Substitutions in a nanobody against Porphyromonas structural protein P5

The target is structural protein P5 from Porphyromonas, possibly a single domain of it: MKKSLPRGLRNNNPLNIRRTSDKWRGLAPTQSDPTFCQFIAPEWGVRAAIVILRNYQRRYHLHTLTEILHRYAPTNENHTERYIERVSTRAKIQRDVPLDLANRDLVYRLIEAMWQVECGVPGDPTAINKGLDLAGL

The starting nanobody, numbered sequentially rather than by an antibody scheme: QVKLEESGGGLVQAGGSLRLSCAASGSISDDYVMGWFRQAPGKEREFVADIRLDDGYPYYADSVKGRFTIYRDNYKNTVYLQMNSLKPEDTAVYYCNAMNPDSGVDYWGQGTQVTVSS

Co-folded model of the target and the binder:
Amino acid sequence: MKKSLPRGLRNNNPLNIRRTSDKWRGLAPTQSDPTFCQFIAPEWGVRAAIVILRNYQRRYHLHTLTEILHRYAPTNENHTERYIERVSTRAKIQRDVPLDLANRDLVYRLIEAMWQVECGVPGDPTAINKGLDLAGL
Amino acid sequence: QVKLEESGGGLVQAGGSLRLSCAASGSISDDYVMGWFRQAPGKEREFVADIRLDDGYPYYADSVKGRFTIYRDNYKNTVYLQMNSLKPEDTAVYYCNAMNPDSGVDYWGQGTQVTVSS
């Protein structure tokens, strides 16, 4: 199969974390995608996404799914609104209620739903659970 | 890489005022948030206040609301903490912090001592 995987799966970065000048734990030694990080395994990409969500809560003071996803996926209002709707429905998370990012079950459902939106396929339970473990949940 | 230099700490009587400054240099951008944390002896480091560099939106811990004001210099990468109505409970080492929430990396100053005597 030459090219059939979504970009996030090819990069072991199912939440499509963008490259910055700082280095995440678990980055692959070679970074060939000009926009998105490449990790050695998907659980490191999951961990990075969880850290970002925590930082949004602690340092941008964003607490609801709506607030967080406007920052995470800011492309345009219609695209972001659809992203919020898809995640809220799939994860069974009310969009305007403060999220408890210390709740492992909630974070699992949130990450899995975001994975589906980003990659177009269901999130891998093994990779997600390993990523939750790496993030200390 | 970001470097942070704090200044303005010192000894002050209860009810007094101090202004802390933190100058940032290096790879800092509007995506960063800058702010202050403090650590009293025997206690964990706690959040005091921060400000988003893109729009200047400030946020405060409940224990300092109404007494402390955080603001930025529009022309320099410098953040200030104006501390009024100081209490002995505010005694701590104050650390400047800068972070881009999208990168997961914090930058810290070396800290400045604030001592509030009764």
């Amino acid at each position: 199969m030459k090219k059939s995987l979504p970009r996030g799966l090819r990069n072991n970065n199912p939440l499509n974390i963008r490259r910055t000048s700082d280095k995440w734990r678990g980055l692959a030694p070679t970074q060939s995608d000009p926009t998105f990080c490449q990790f050695i395994a998907p659980e490191w990409g999951v961990r990075a996404a969880i850290v970002i969500l925590r930082n949004y809560q602690r340092r941008y003071h964003l607490h609801t799914l709506t607030e967080i996803l406007h920052r995470y996926a800011p492309t345009n209002e219609n695209h972001t609104e659809r992203y919020i709707e898809r995640v809220s429905t799939r994860a069974k998370i009310q969009r305007d209620v403060p999220l408890d990012l210390a709740n492992r079950d909630l974070v699992y459902r949130l990450i899995e739903a975001m994975w589906q939106v980003e990659c177009g396929v269901p999130g891998d339970p093994t990779a997600i659970n390993k990523g939750l473990d790496l993030a200390g949940l | 890489q970001v470097k942070l230099e704090e200044s303005g700490g010192g000894l002050v009587q209860a009810g007094g005022s101090l202004r802390l400054s933190c100058a940032a240099s290096g790879s800092i951008s509007d995506d960063y948030v800058m702010g202050w944390f403090r650590q009293a002896p025997g206690k964990e480091r706690e959040f005091v206040a921060d400000i988003r560099l893109d729009d200047g939106y400030p946020y405060y811990a409940d224990s300092v609301k109404g007494r402390f004001t955080i603001y930025r210099d529009n022309y320099k990468n410098t953040v200030y903490l104006q501390m009024n109505s100081l209490k002995p409970e505010d005694t701590a080492v104050y650390y400047c912090n800068a972070m881009n929430p999208d990168s997961g990396v914090d930058y810290w100053g070396q800290g400045t001592q604030v001592t509030v005597s009764s």

All structures and binding effects described here are computed predictions, and none has been measured.

What does S103A+D106E do to the starting nanobody? In its CDR3 loop, Ser103 rests against target Thr20 and hydrogen-bonds to target Asp22, while Asp106 only grazes target Arg59. The result is a predicted gain, and this variant becomes the parent sequence. Ala103 keeps the Thr20 contact but lets go of Asp22, and Glu106 forms a salt bridge with Arg59. Glutamate's extra methylene probably brings the negative charge within reach of the arginine, though neither substitution is tested alone.

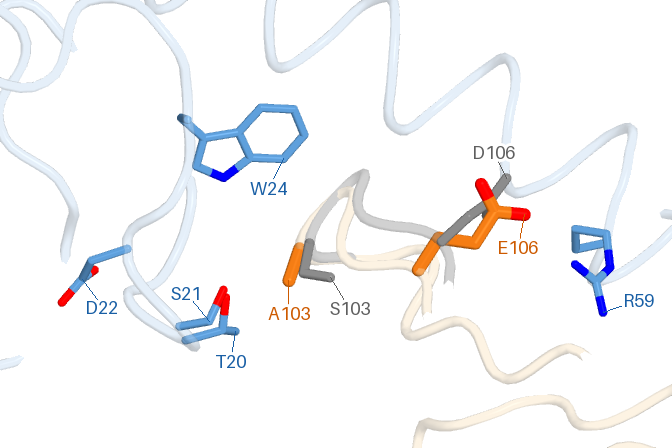
S103A+D106E near target Thr20, Asp22 and Arg59, with old side chains in gray, new ones in orange and target residues in blue. In every panel, a dashed line is a polar contact in that particular model; the description keeps to bonds found in a majority of the models.

What happens when two acids become aromatic in D50W+E106Y? Binder Asp50, in CDR2, and Glu106 both form salt bridges with target Arg59, and Asp50 also touches and hydrogen-bonds to target His61. A large loss is predicted, so the parent sequence stays. The variant cannot be placed reliably on the target, but removing two negative partners of one arginine while adding bulk is a plausible cause.

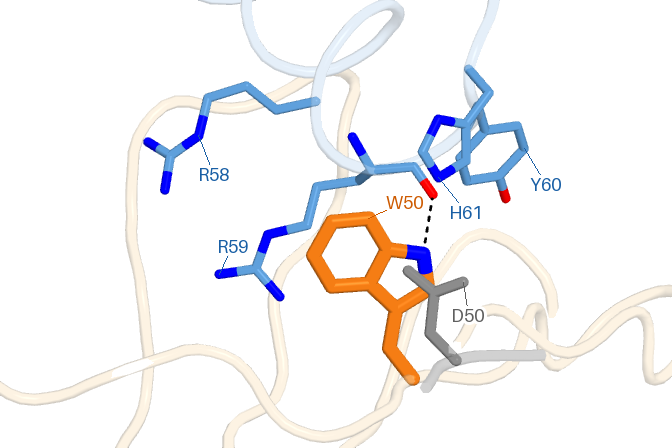
D50W beside target Arg58, Arg59, Tyr60 and His61.

How do two serines fare in D50S+Y107S? Binder Asp50 engages target Arg59 and His61, whereas binder Tyr107 has no consistent contact in the parent sequence. The pair is predicted to be strongly deleterious and is dropped. No dependable binding arrangement emerges. Serine is short and uncharged, so this round suggests that losing the acid at position 50 may be costly even without added bulk.

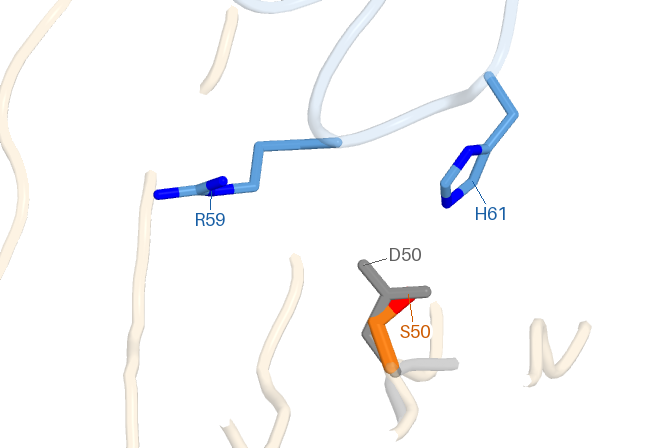
D50S with target Arg59 and His61.

What follows from Y59H+A103I? Binder Tyr59, in CDR2, lies against target His61, and binder Ala103 against target Thr20. This round brings a large predicted loss and is not carried forward. Both new side chains keep those partners, but the backbone hydrogen bond between binder Pro101 and target Asn55 disappears. The branched isoleucine may shift CDR3, although the smaller ring at position 59 could also contribute.

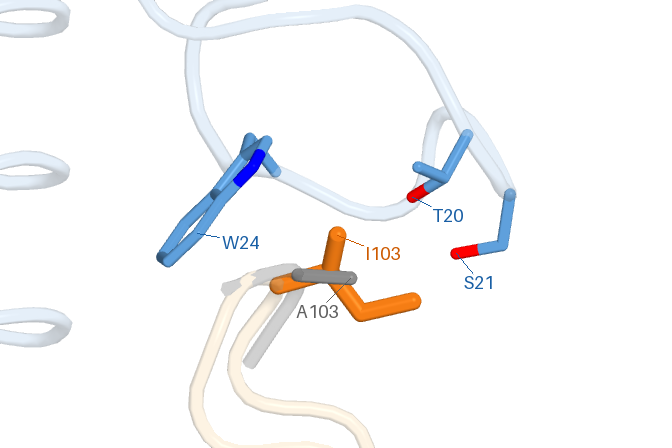
A103I near target Thr20, Ser21 and Trp24.

How does the interface respond to V33F+R52K? Binder Val33, in CDR1, touches target Arg59, and binder Arg52, in CDR2, leans on target Tyr60. The predicted loss is large, and the parent sequence is retained. The modelled complex is too uncertain to show new contacts. Phenylalanine may crowd Arg59, and lysine lacks the flat guanidinium group that arginine can lay against a ring.

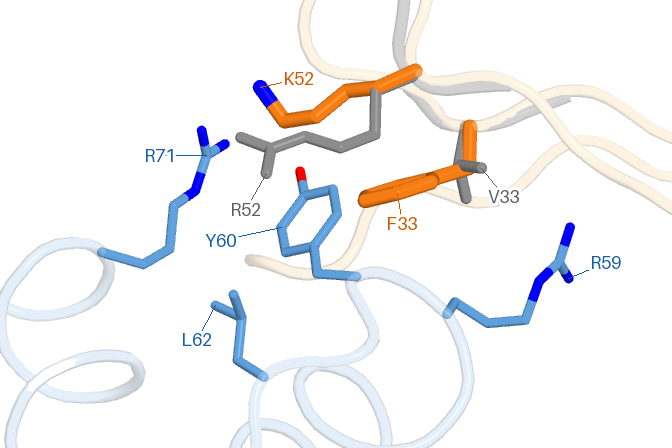
V33F+R52K, with the variant laid onto the earlier design's pose, near target Arg59, Tyr60, Leu62 and Arg71.

What comes of enlarging one side chain and shrinking another with G35Y+M99S? Binder Gly35 just brushes target Arg59, while binder Met99 sits against target Asn55 and Arg59. The combination is set aside as strongly deleterious in the prediction. With no trustworthy placement, the explanation is tentative: tyrosine may fill space that Arg59 needs, while serine gives up methionine's long, flexible packing surface.

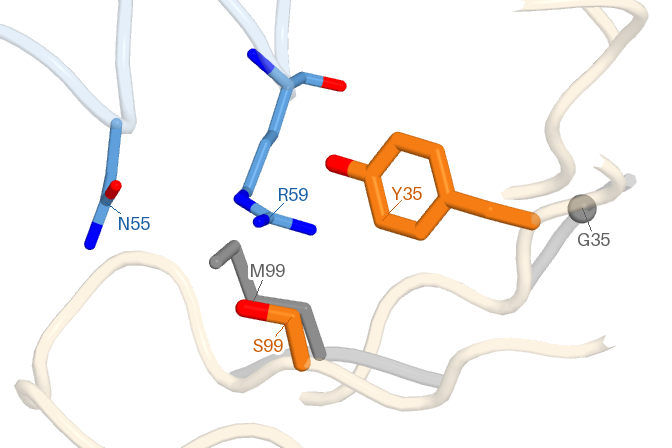
G35Y+M99S beside target Asn55 and Arg59.

What is the effect of D102Y+G104S in CDR3? Binder Asp102 touches and hydrogen-bonds to target Tyr56 and forms a salt bridge with target Arg71. Binder Gly104 makes only glancing contact with target Trp24 and Asn55. A large predicted loss leaves the parent sequence in place. The variant's position on the target is unresolved, but a bulky ring may fit poorly where a compact polar group meets Tyr56.

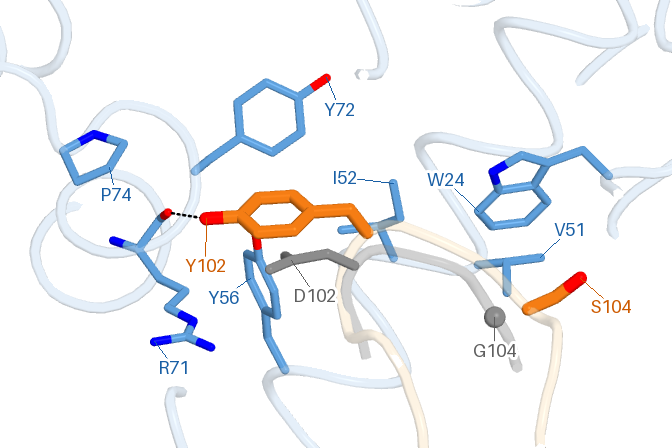
D102Y+G104S among target residues including Trp24, Tyr56 and Arg71.

What if D31N+D102L removes two negative charges? Binder Asp31, in CDR1, has a backbone hydrogen bond to target Tyr60, binder Asp102 bonds to target Tyr56, and both pair with target Arg71. These substitutions are predicted to be highly deleterious and are discarded. No reliable complex is obtained. Neither new residue can balance the charge of Arg71, and leucine's side chain cannot hydrogen-bond to Tyr56, so either deficit could matter.

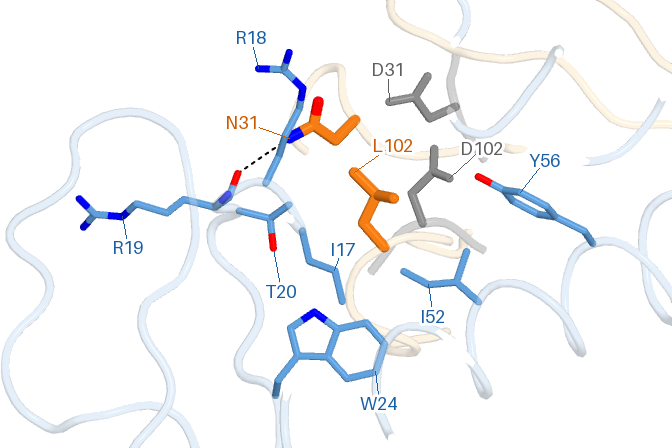
D31N+D102L, with target residues including Trp24, Ile52 and Tyr56.

Where does Y59T+V105I lead? Binder Tyr59 contacts target His61, while binder Val105 has no lasting partner in the parent sequence. It leads to a predicted loss, and neither substitution is kept. Thr59 still touches His61, and Ile105 now reaches target Asp22. Threonine probably covers the histidine less well than tyrosine does, and a hydrocarbon against a charged aspartate may offer little in return.

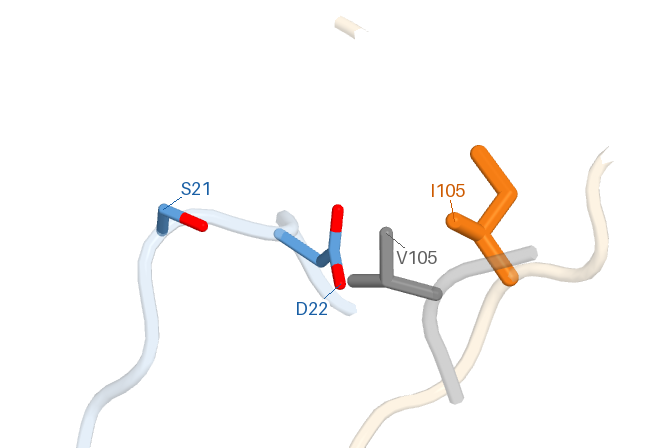
V105I next to target Ser21 and Asp22.

How does CDR2 take D50Y+Y59Q? Binder Asp50 and Tyr59 both touch target His61, and Asp50 also pairs with target Arg59. The prediction is a large loss, so the parent sequence stands. Tyr50 touches and hydrogen-bonds to Arg59, and Gln59 does the same with His61. Target Tyr60 gains a hydrogen bond from binder Asp54 but loses its backbone bond with binder Asp31. The new hydrogen bonds seem not to make up for the missing salt bridge.

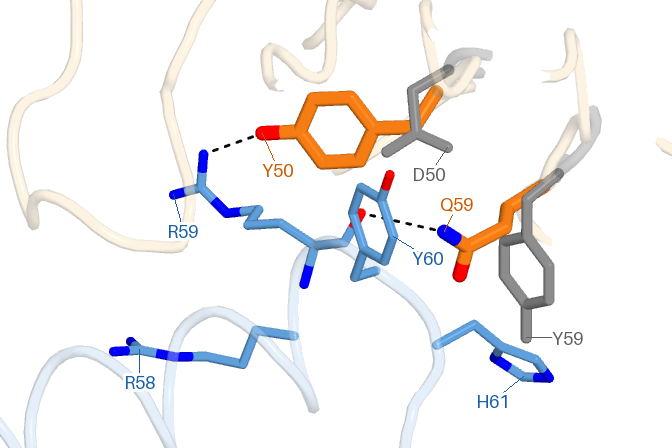
D50Y+Y59Q with target Arg58, Arg59, Tyr60 and His61.

What do the larger side chains of N97Q+G104Y bring? Binder Asn97, in CDR3, hydrogen-bonds to target Arg59, and binder Gly104 skims target Trp24 and Asn55. They bring a large predicted loss and are left behind. The variant settles into no convincing orientation. Glutamine's extra length may misplace the amide beside Arg59, or tyrosine may be too large for the space near Trp24.

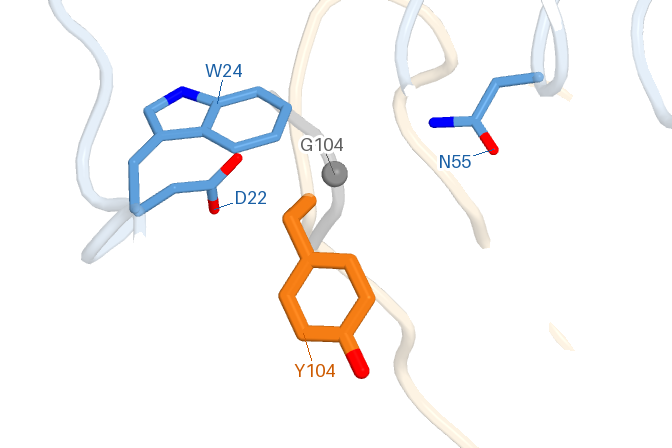
G104Y near target Asp22, Trp24 and Asn55.

How does Y59L+Y107W compare with the parent sequence? Binder Tyr59 rests on target His61, and binder Tyr107 has no regular contact with the target. The pair is predicted to be strongly deleterious and is not adopted. Its placement is uncertain, and the known contacts do not readily explain so large an effect, although leucine does remove an aromatic partner for His61.

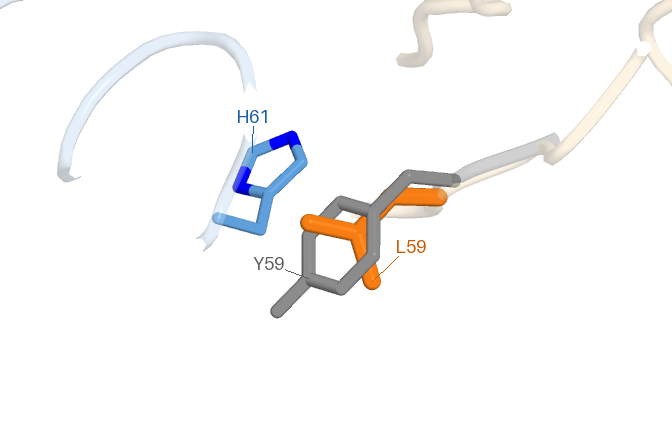
Y59L beside target His61.

What happens with A103S+G104D, which restores the original serine and adds an acid beside it? Binder Ala103 touches target Thr20, while binder Gly104 scarcely meets target Trp24 and Asn55. This pair is predicted to be beneficial and joins Glu106 in the new parent sequence. Ser103 touches and hydrogen-bonds to target Asp22 and makes a backbone hydrogen bond with Asn55. Asp104 lies against Trp24 and forms a salt bridge with target Arg47. The added charge pair is a likely contributor, but its effect cannot be separated from the serine's.

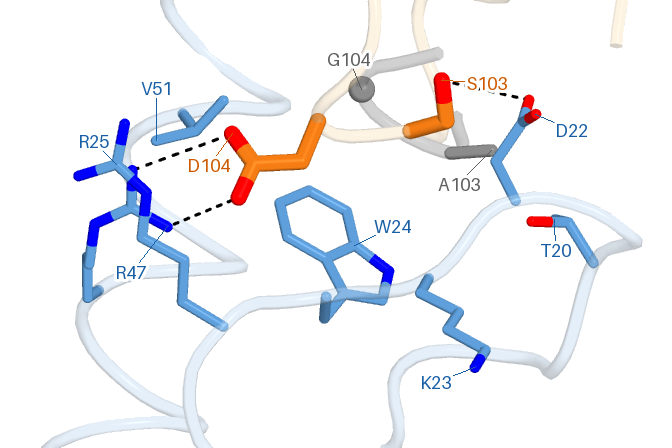
A103S+G104D among target residues including Thr20, Asp22, Trp24 and Arg47.

What about the conservative pair D50E+Y59F? Binder Asp50 pairs with target Arg59 and hydrogen-bonds to target His61, which binder Tyr59 also touches. A loss is predicted, and the parent sequence is unchanged. Glu50 keeps the salt bridge and the hydrogen bond, and Phe59 still meets His61, so the contacts do not explain the result. The longer acid may fit less comfortably, or the tyrosine hydroxyl may matter.

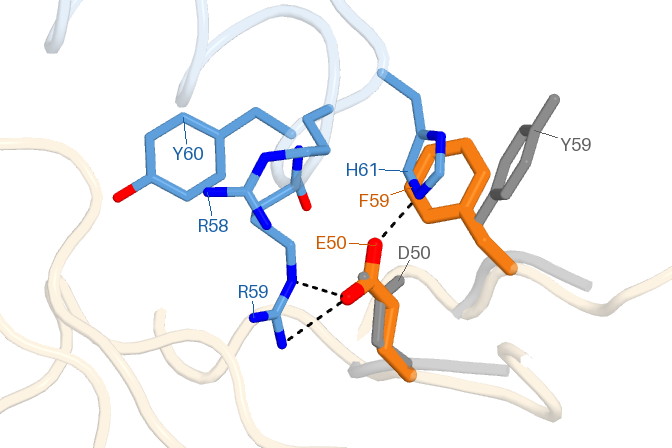
D50E+Y59F near target Arg58, Arg59, Tyr60 and His61.

What results when N97D+D102N moves a negative charge within CDR3? Binder Asn97 hydrogen-bonds to target Arg59. Binder Asp102 touches and hydrogen-bonds to target Tyr56, but in the current parent sequence no longer pairs with target Arg71. The round yields a predicted gain, and both substitutions are kept. Asp97 forms a salt bridge with Arg59, while Asn102 retains the Tyr56 contacts and adds a backbone hydrogen bond with target Trp24.

Elsewhere, binder Arg52 gains a hydrogen bond to the backbone of target Tyr60 but comes near the like charge of Arg71. Binder Phe47 leaves target His61, and binder Ser103 loses its hydrogen bond to target Asp22. Since both substitutions preserve side-chain shape, together they probably put the charge where it is more useful with little cost in fit.

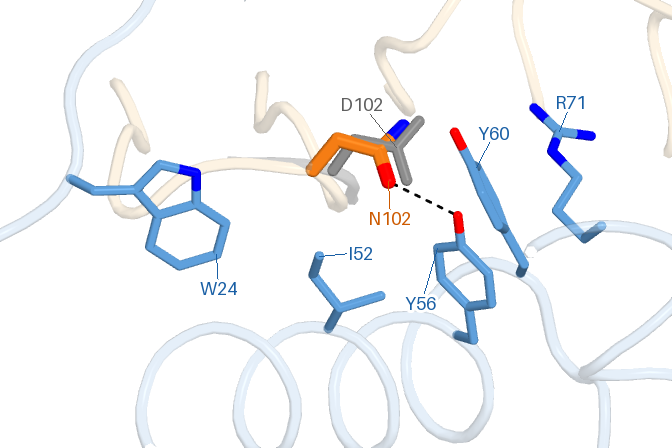
D102N with target Trp24, Ile52, Tyr56, Tyr60 and Arg71.

The best design overall carries N97D+D102N+G104D+D106E, a large predicted gain over the start with a confidently modelled interface: QVKLEESGGGLVQAGGSLRLSCAASGSISDDYVMGWFRQAPGKEREFVADIRLDDGYPYYADSVKGRFTIYRDNYKNTVYLQMNSLKPEDTAVYYCDAMNPNSDVEYWGQGTQVTVSS

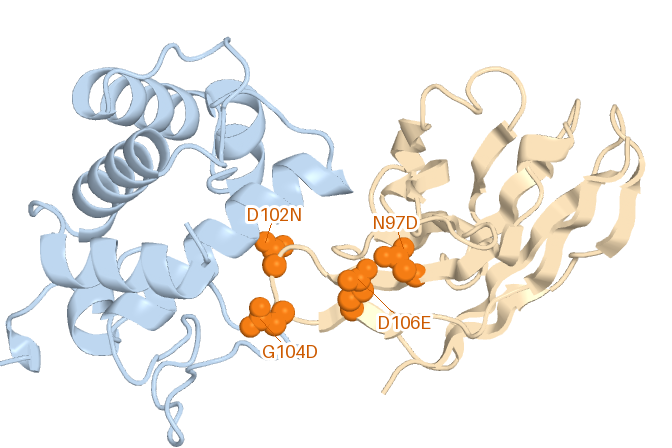
The whole final complex, with the target in pale blue, the binder in pale orange and side chains that differ from the start as orange spheres.

The predictions favor a binder that meets this target's arginines with well-placed acids. Target Arg59 is central, with salt bridges from binder Asp50, Asp97 and Glu106 and packing from binder Val33, Phe37 and Met99. Binder Asp104 pairs with target Arg47 and lies against target Trp24, while binder Asp54 pairs with target Arg71. Around these charges, the favored binder keeps Tyr59 against target His61, Arg52 against target Tyr60, and Pro101 against target Asn55, Tyr56 and Tyr60. It also has a compact polar residue at position 102 to hydrogen-bond with Tyr56, and a small one at 103.

The predictions disfavor replacing binder Asp50 or Tyr59, even with close relatives, as well as shortening Met99 or placing bulky side chains at binder positions 33, 35 and 102 to 104. Because every round changes two residues, these preferences are inferences from pairs of substitutions.